A single phenylalanine stands out among the many charged side chains at this site on a Rap1a/Tai family immunity protein from Massilia. The binder, an 86-residue minibinder, meets the site with its second and third helices. All structures are computed, and each change in binding is a prediction rather than a measurement.

Target sequence: MNNLAALVALMLPLLSHAAPVPQLAGDELVLKYFGDPLTREGMPKGRAFVDRETARAYMDGIIDLTEGRSWCDPRNAPTHEIHTDVVHAIATLSAERRKSNAAVLVEQALVVRYPCKITKGNR

Starting binder: GRSAFREIYESLGSDSRDDFLEAASQRLDQFETDFLKAHPGVSREIRRAFRAMMRAVRRAAMELPLDEAAAEGDRLLNAFLAKLNS

In silico complex, binder last:
């Protein structure tokens, strides 16, 4: 019996279940991307820009993972238009829905907006 | 090689860092829009490569001084164009 082997066995399920759920909520993604008009005028320099670029990078990770798998090419839509469409869709959800994990909401918005089952030459 | 990002960034001036970054972000969005308009039939693989390049360009703009960010952006663009033509 080896205490090290027992510790490794206990850690394997934790690694598969314990990856922290990213704690960015949908409404936080919306706030980062669009900003809060009421607080923007007092915001430290560069913060609004950094927040927006953080939101864009967050969505780009999900876009790269899921394009062609759960949703399909947006017919040459520029990336910033895809970002705006996704964040706008999330912003129109109920307050309860917007508290969900933003990565899940981003993919759900992409699936609705850019479905793969287009009948014209899917490949 | 191409010097598109040097030209973009020099045209924006050198007000505050925040003003520069905001203007650059808008011009980088326009650069993508113009690329896609000029290349309406690009494959998904090419569009993914273009997006990856633009993420690196944006990261360089946030992290590097203007001259270095421009040089890095133009290097990335030239590498992308070389791949596009291969």
């Amino acid at each position: 019996m080896n205490n090290l082997a027992a510790l490794v066995a206990l850690m394997l399920p934790l690694l598969s279940h314990a990856a922290p759920v990213p704690q960015l909520a949908g409404d936080e993604l919306v706030l980062k991307y669009f900003g809060d008009p009421l607080t923007r005028e007092g915001m430290p320099k560069g913060r609004a820009f950094v927040d927006r670029e953080t939101a864009r990078a967050y969505m780009d990770g999900i876009i790269d993972l899921t394009e062609g798998r759960s949703w399909c090419d947006p017919r040459n839509a520029p990336t910033h238009e895809i970002h705006t469409d996704v964040v706008h869709a999330i912003a129109t959800l109920s307050a309860e829905r917007r508290k969900s994990n933003a990565a899940v909401l981003v993919e759900q918005a992409l699936v609705v907006r850019y479905p793969c089952k287009i009948t014209k030459g899917n490949r | 090689g191409r010097s598109a990002f040097r030209e973009i960034y020099e045209s924006l001036g050198s007000d505050s860092r925040d003003d520069f970054l905001e203007a650059a972000s808008q011009r980088l969005d326009q650069f993508e829009t113009d690329f896609l308009k000029a290349h309406p039939g690009v494959s998904r693989e090419i569009r993914r490569a273009f997006r990856a390049m633009m993420r690196a360009v944006r990261r360089a703009a946030m992290e590097l001084p203007l001259d270095e960010a421009a040089a890095e952006g133009d290097r990335l663009l030239n590498a992308f164009l070389a791949k596009l033509n291969s």

Substitutions are always in the binder, and each mutant is compared with the parent sequence, the best design so far.

The first mutant has L to A at position 21, S to Y at 25 and A to K at 38. L21 and S25 rest on target F49, while A38 has no steady contact. The predicted interaction is essentially unaffected. The binder shifts, still touching F49 from both positions, and Y25 reaches target E53. The parent sequence stays.

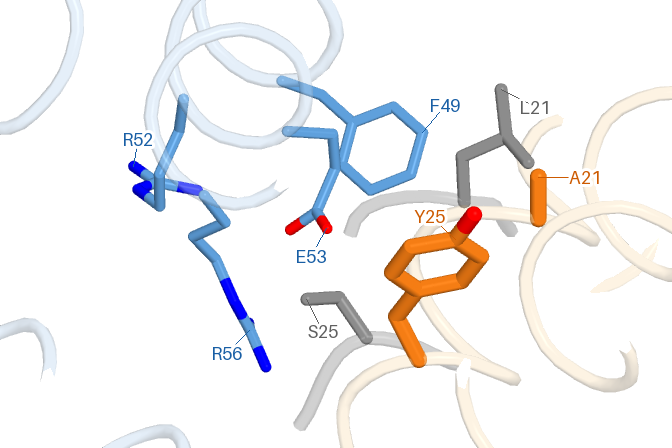
S to Y at 25 and L to A at 21 beside F49, R52, E53 and R56, with old side chains gray, new ones orange and target residues blue. Throughout, dashed lines are the polar contacts of just the one model drawn; the text follows the consensus of the predictions, so the two can differ.

Next come E to V at position 32, R to Y at 44 and R to K at 55. E32 hydrogen-bonds to target T79, including its backbone, and packs against P78. R44 touches target E67 and D73, and R55 forms a salt bridge with target D64. This mutant is predicted to bind far less tightly. No reliable pose emerges, and no single substitution can be blamed.

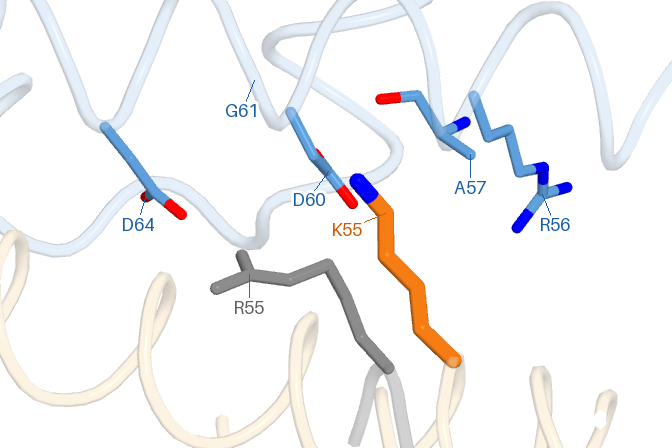
R to K at 55, overlaid on the parent pose near target R56, D60 and D64.

E to L at position 32 and R to Y at 55 replace the same partners of target T79 and D64. Predicted binding drops sharply, again without a dependable pose. Leucine's side chain cannot hydrogen-bond and tyrosine cannot form a salt bridge, so either loss could matter.

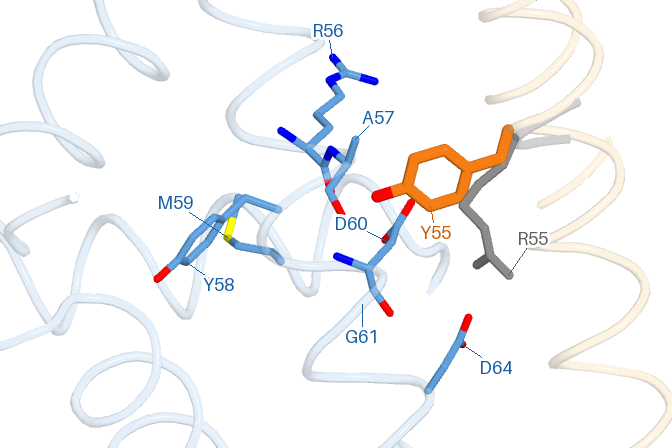
R to Y at 55, overlaid on the parent pose near target A57, D60 and D64.

R to I at position 47 replaces an arginine that hydrogen-bonds to target N76. The modelled interaction suffers badly. I47 makes no steady contact, and contacts elsewhere rearrange. Reaching this target loop probably takes a long polar side chain.

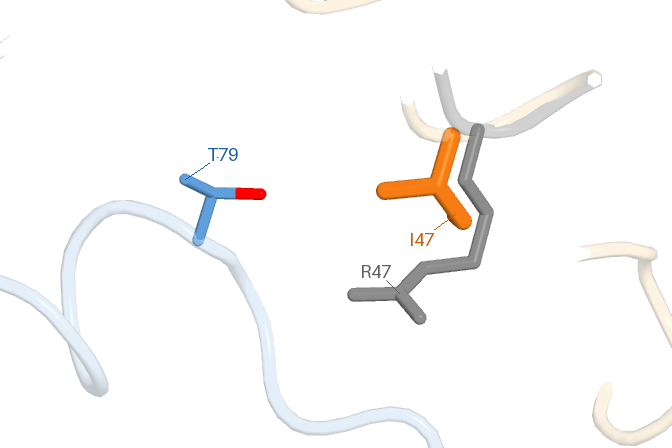
R to I at 47 near target T79, with the old binder overlaid on the new pose.

L to Q at position 21 comes with R to L at 48. L21 lies against target F49, while R48 binds target E67 through a salt bridge and a backbone hydrogen bond. The mutant is expected to bind more tightly and becomes the parent sequence. Q21 still packs on F49 and L48 only grazes E67, so the contacts do not explain the gain.

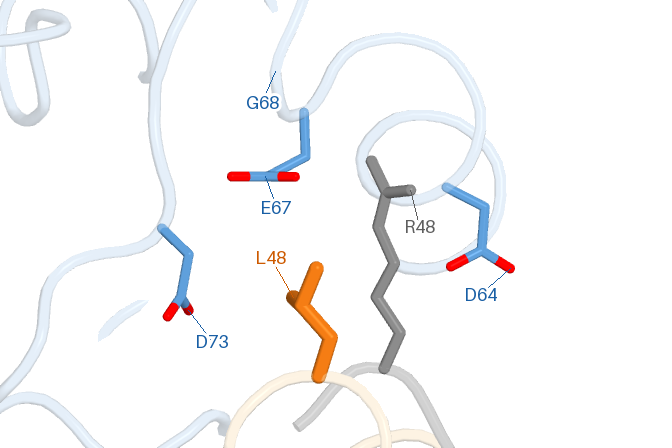
R to L at 48 beside target D64, E67, G68 and D73.

D to R at position 29 and E to F at 32 replace the acids that engage target R56 and T79, respectively. Computed binding falls steeply, and no trustworthy pose is found. R29 would put a positive charge opposite R56, and F32 cannot supply the hydrogen bonds; either could be responsible.

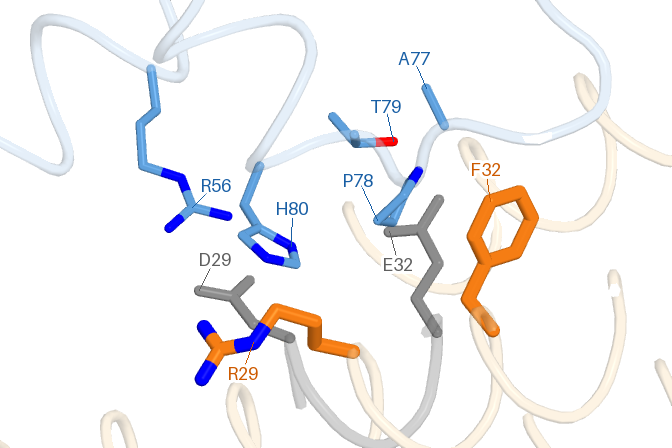
D to R at 29 and E to F at 32, overlaid on the parent pose near target R56, P78, T79 and H80.

M to R at position 54 changes a residue with no steady target contact. The predicted interaction benefits, and the substitution is carried forward. R54 forms a salt bridge with target E53, which plausibly outweighs its nearness to the positive target R56. Binder R44 also gains hydrogen bonds to the target backbone, while R55 loses its hold on target D60.

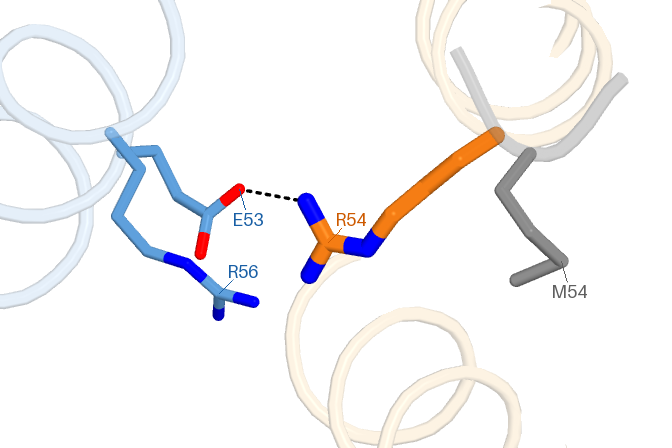
M to R at 54 beside target E53 and R56, with the old binder overlaid on the new pose.

Another mutant combines E to Y at position 22, S to R at 25 and L to M at 36. E22 and S25 touch target F49, S25 hydrogen-bonds to target E53, and L36 covers target N76 and P78. Modelled binding is much weaker. Y22 and M36 keep the old packing, while R25 pairs with E53 but lies close to target R56. Repulsion there may contribute, especially with binder R54 nearby.

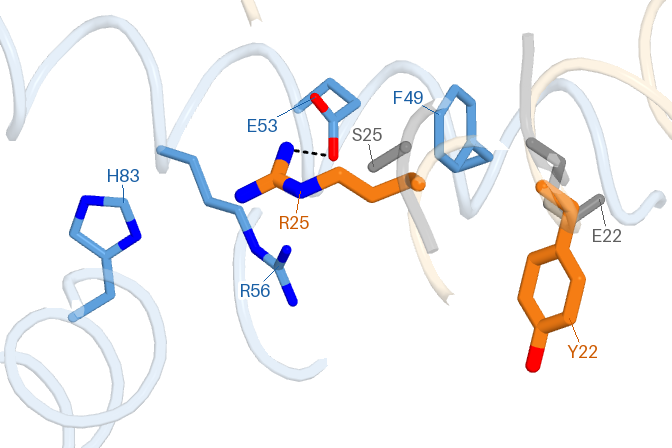
S to R at 25 and E to Y at 22 beside target F49, E53 and R56.

I to L at position 8 accompanies L to R at 48 and R to H at 54. I8 has no steady target contact, L48 rests on target D64, and R54 bridges to target E53. Predicted binding goes up, and all three enter the parent sequence. L8 makes no steady contact either, the restored R48 packs on D64, and H54 just brushes target R56. Binder R55 regains target D60. Less positive charge near R56 may offset the lost bridge, but the credit cannot be divided.

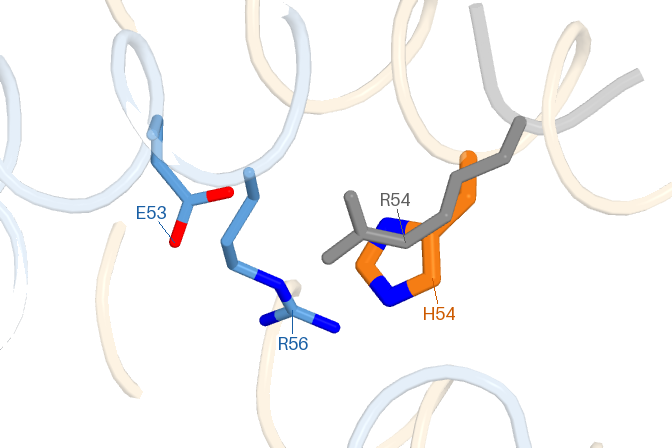
R to H at 54 beside target E53 and R56.

R to M at position 44 alters a side chain packed against target E67. The computed interaction is about the same, and the parent sequence is retained. M44 keeps the contact, suggesting that charge matters little here.

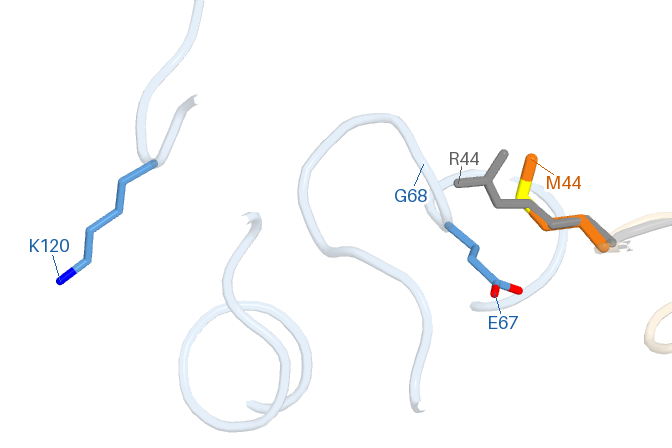
R to M at 44 beside target E67, G68 and K120.

R to Q at position 51 replaces an arginine that forms salt bridges with target D64 and E67 and touches D60 and T79. The mutant is predicted to bind far less tightly. Q51 hydrogen-bonds to T79 but loses both bridges, and contacts along the second helix rearrange. A neutral amide apparently cannot replace a positive charge among these acids.

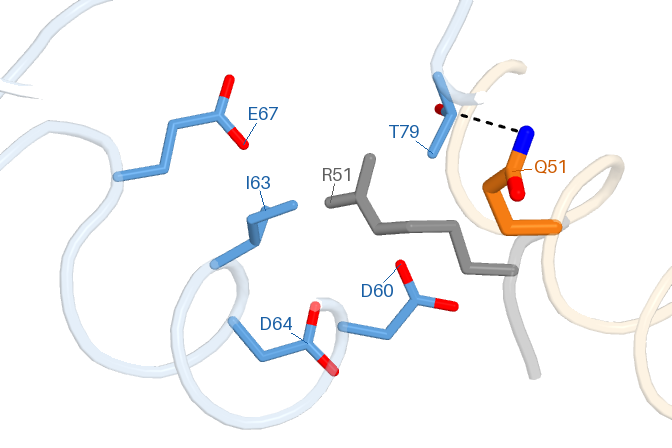
R to Q at 51 beside target D60, D64, E67 and T79.

With D to P at position 18 and E to V at 32, the residues replaced are those touching target K45 and hydrogen-bonding to target T79. Expected binding goes down a long way. P18 has no steady contact, and V32 scarcely reaches P78 or T79. The missing hydrogen bonds are a likely cause, though proline may also disturb the helix.

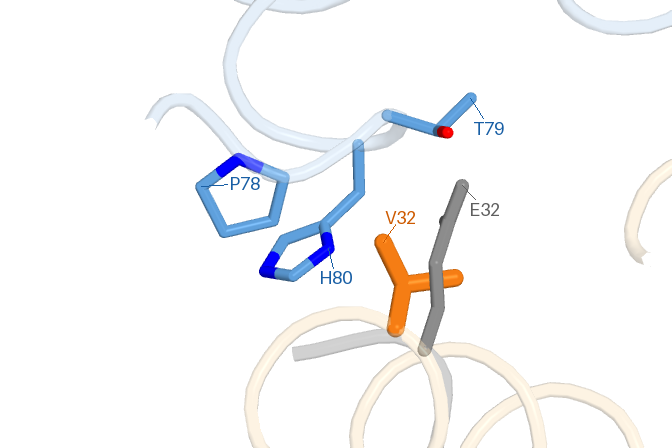
E to V at 32 beside target P78, T79 and H80.

E to D at position 22 is paired with R to P at 48. E22 touches target F49 and bridges to R52, while R48 lies on target D64. The predicted interaction suffers. D22 keeps the charge but seems too short for the bridge, and P48 loses contact and may distort the third helix.

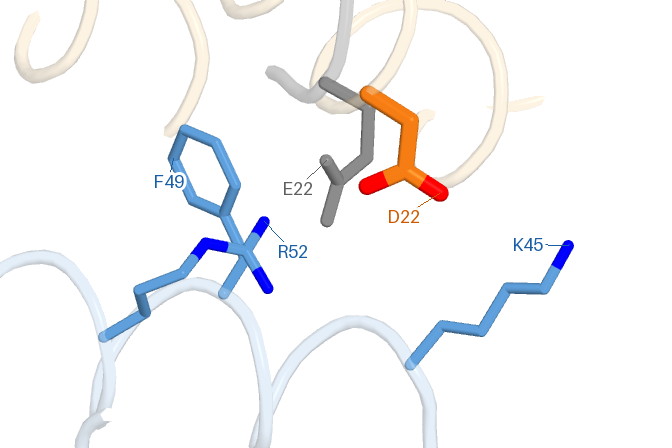
E to D at 22 beside target K45, F49 and R52.

S to T at position 25 comes with R to S at 55. S25 touches target F49 and hydrogen-bonds to R56; R55 packs on target A57 and bridges to D60. This mutant is modelled as binding less tightly. T25 only skims its partners and S55 has no steady contact, so both losses may count.

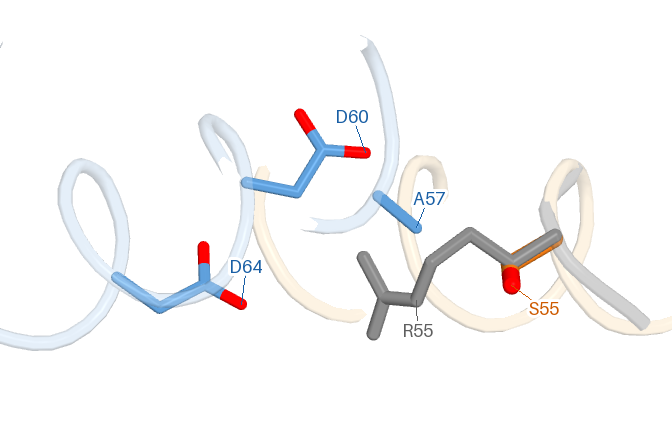
R to S at 55 near target A57, D60 and D64.

H to R at position 39 changes a loop residue that hardly meets target N76. Predicted binding stays put, as does the parent sequence. R39 makes no steady contact, consistent with a peripheral position.

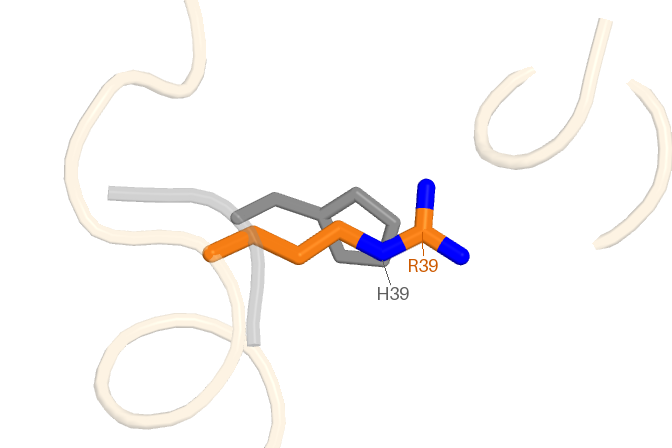
H to R at 39, with no target residue close enough to draw.

S to F at position 25, E to P at 32 and P to Y at 40 are made together. S25 hydrogen-bonds to target R56, E32 does so to target T79, and P40 grazes target N76. The computed interaction suffers greatly, leaving no reliable pose. Neither F25 nor P32 can make those side-chain bonds, and proline may also kink the second helix.

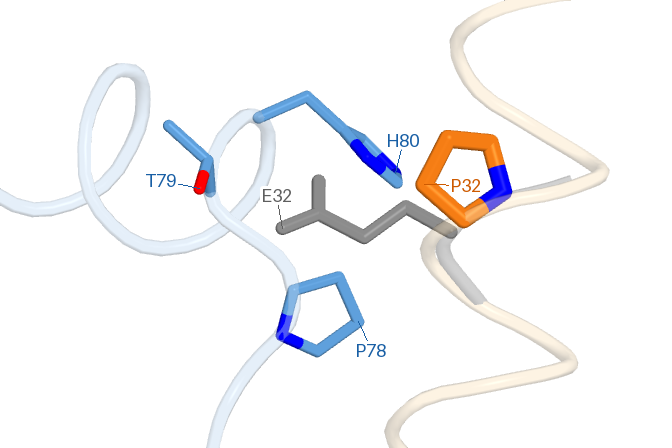
E to P at 32, overlaid on the parent pose near target P78, T79 and H80.

The best design differs from the start by I to L at position 8, L to Q at 21 and M to H at 54, with arginine back at 48. It is predicted to bind far better than the starting binder, through a confidently modelled interface.

Final binder: GRSAFRELYESLGSDSRDDFQEAASQRLDQFETDFLKAHPGVSREIRRAFRAMHRAVRRAAMELPLDEAAAEGDRLLNAFLAKLNS

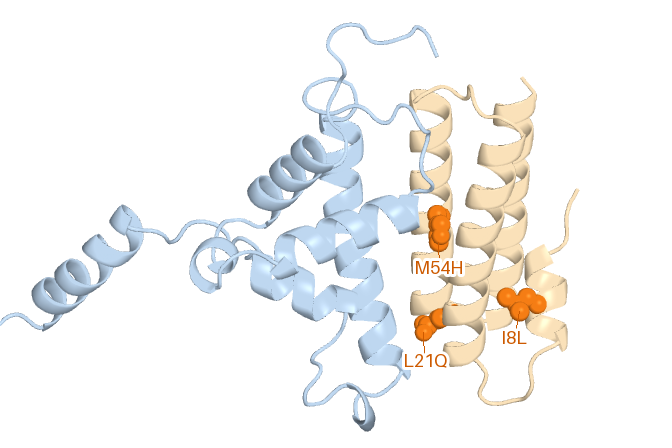
The final complex, with the target pale blue, the binder pale orange and side chains that differ from the start as orange spheres.

Against this target, the predictions favor long, positive side chains on the third helix. Binder R51 pairs with target D64 and E67, and R47 reaches target E67, D73 and N76; replacing either alone is very costly. R55, opposite target D60, also looks worth keeping, although it is only changed alongside other positions.

On the second helix, the predictions favor E32 for hydrogen bonding to target T79. Every mutant lacking it fares far worse, though each carries other substitutions. With similar caution, they favor acids at binder positions 22 and 29, facing target R52 and R56. Target F49 is covered by binder Q21, E22, S25, R58 and M62, so its partners need not all be hydrophobic. Positions 39 and 44 tolerate the substitutions tried, and 54 does better as arginine or, alongside other changes, histidine. The choices to avoid are nonpolar residues at 32 or 47, loss of charge at 51 and, more tentatively, helical prolines, shorter side chains at 22 or 55, and arginine at 25 or 29.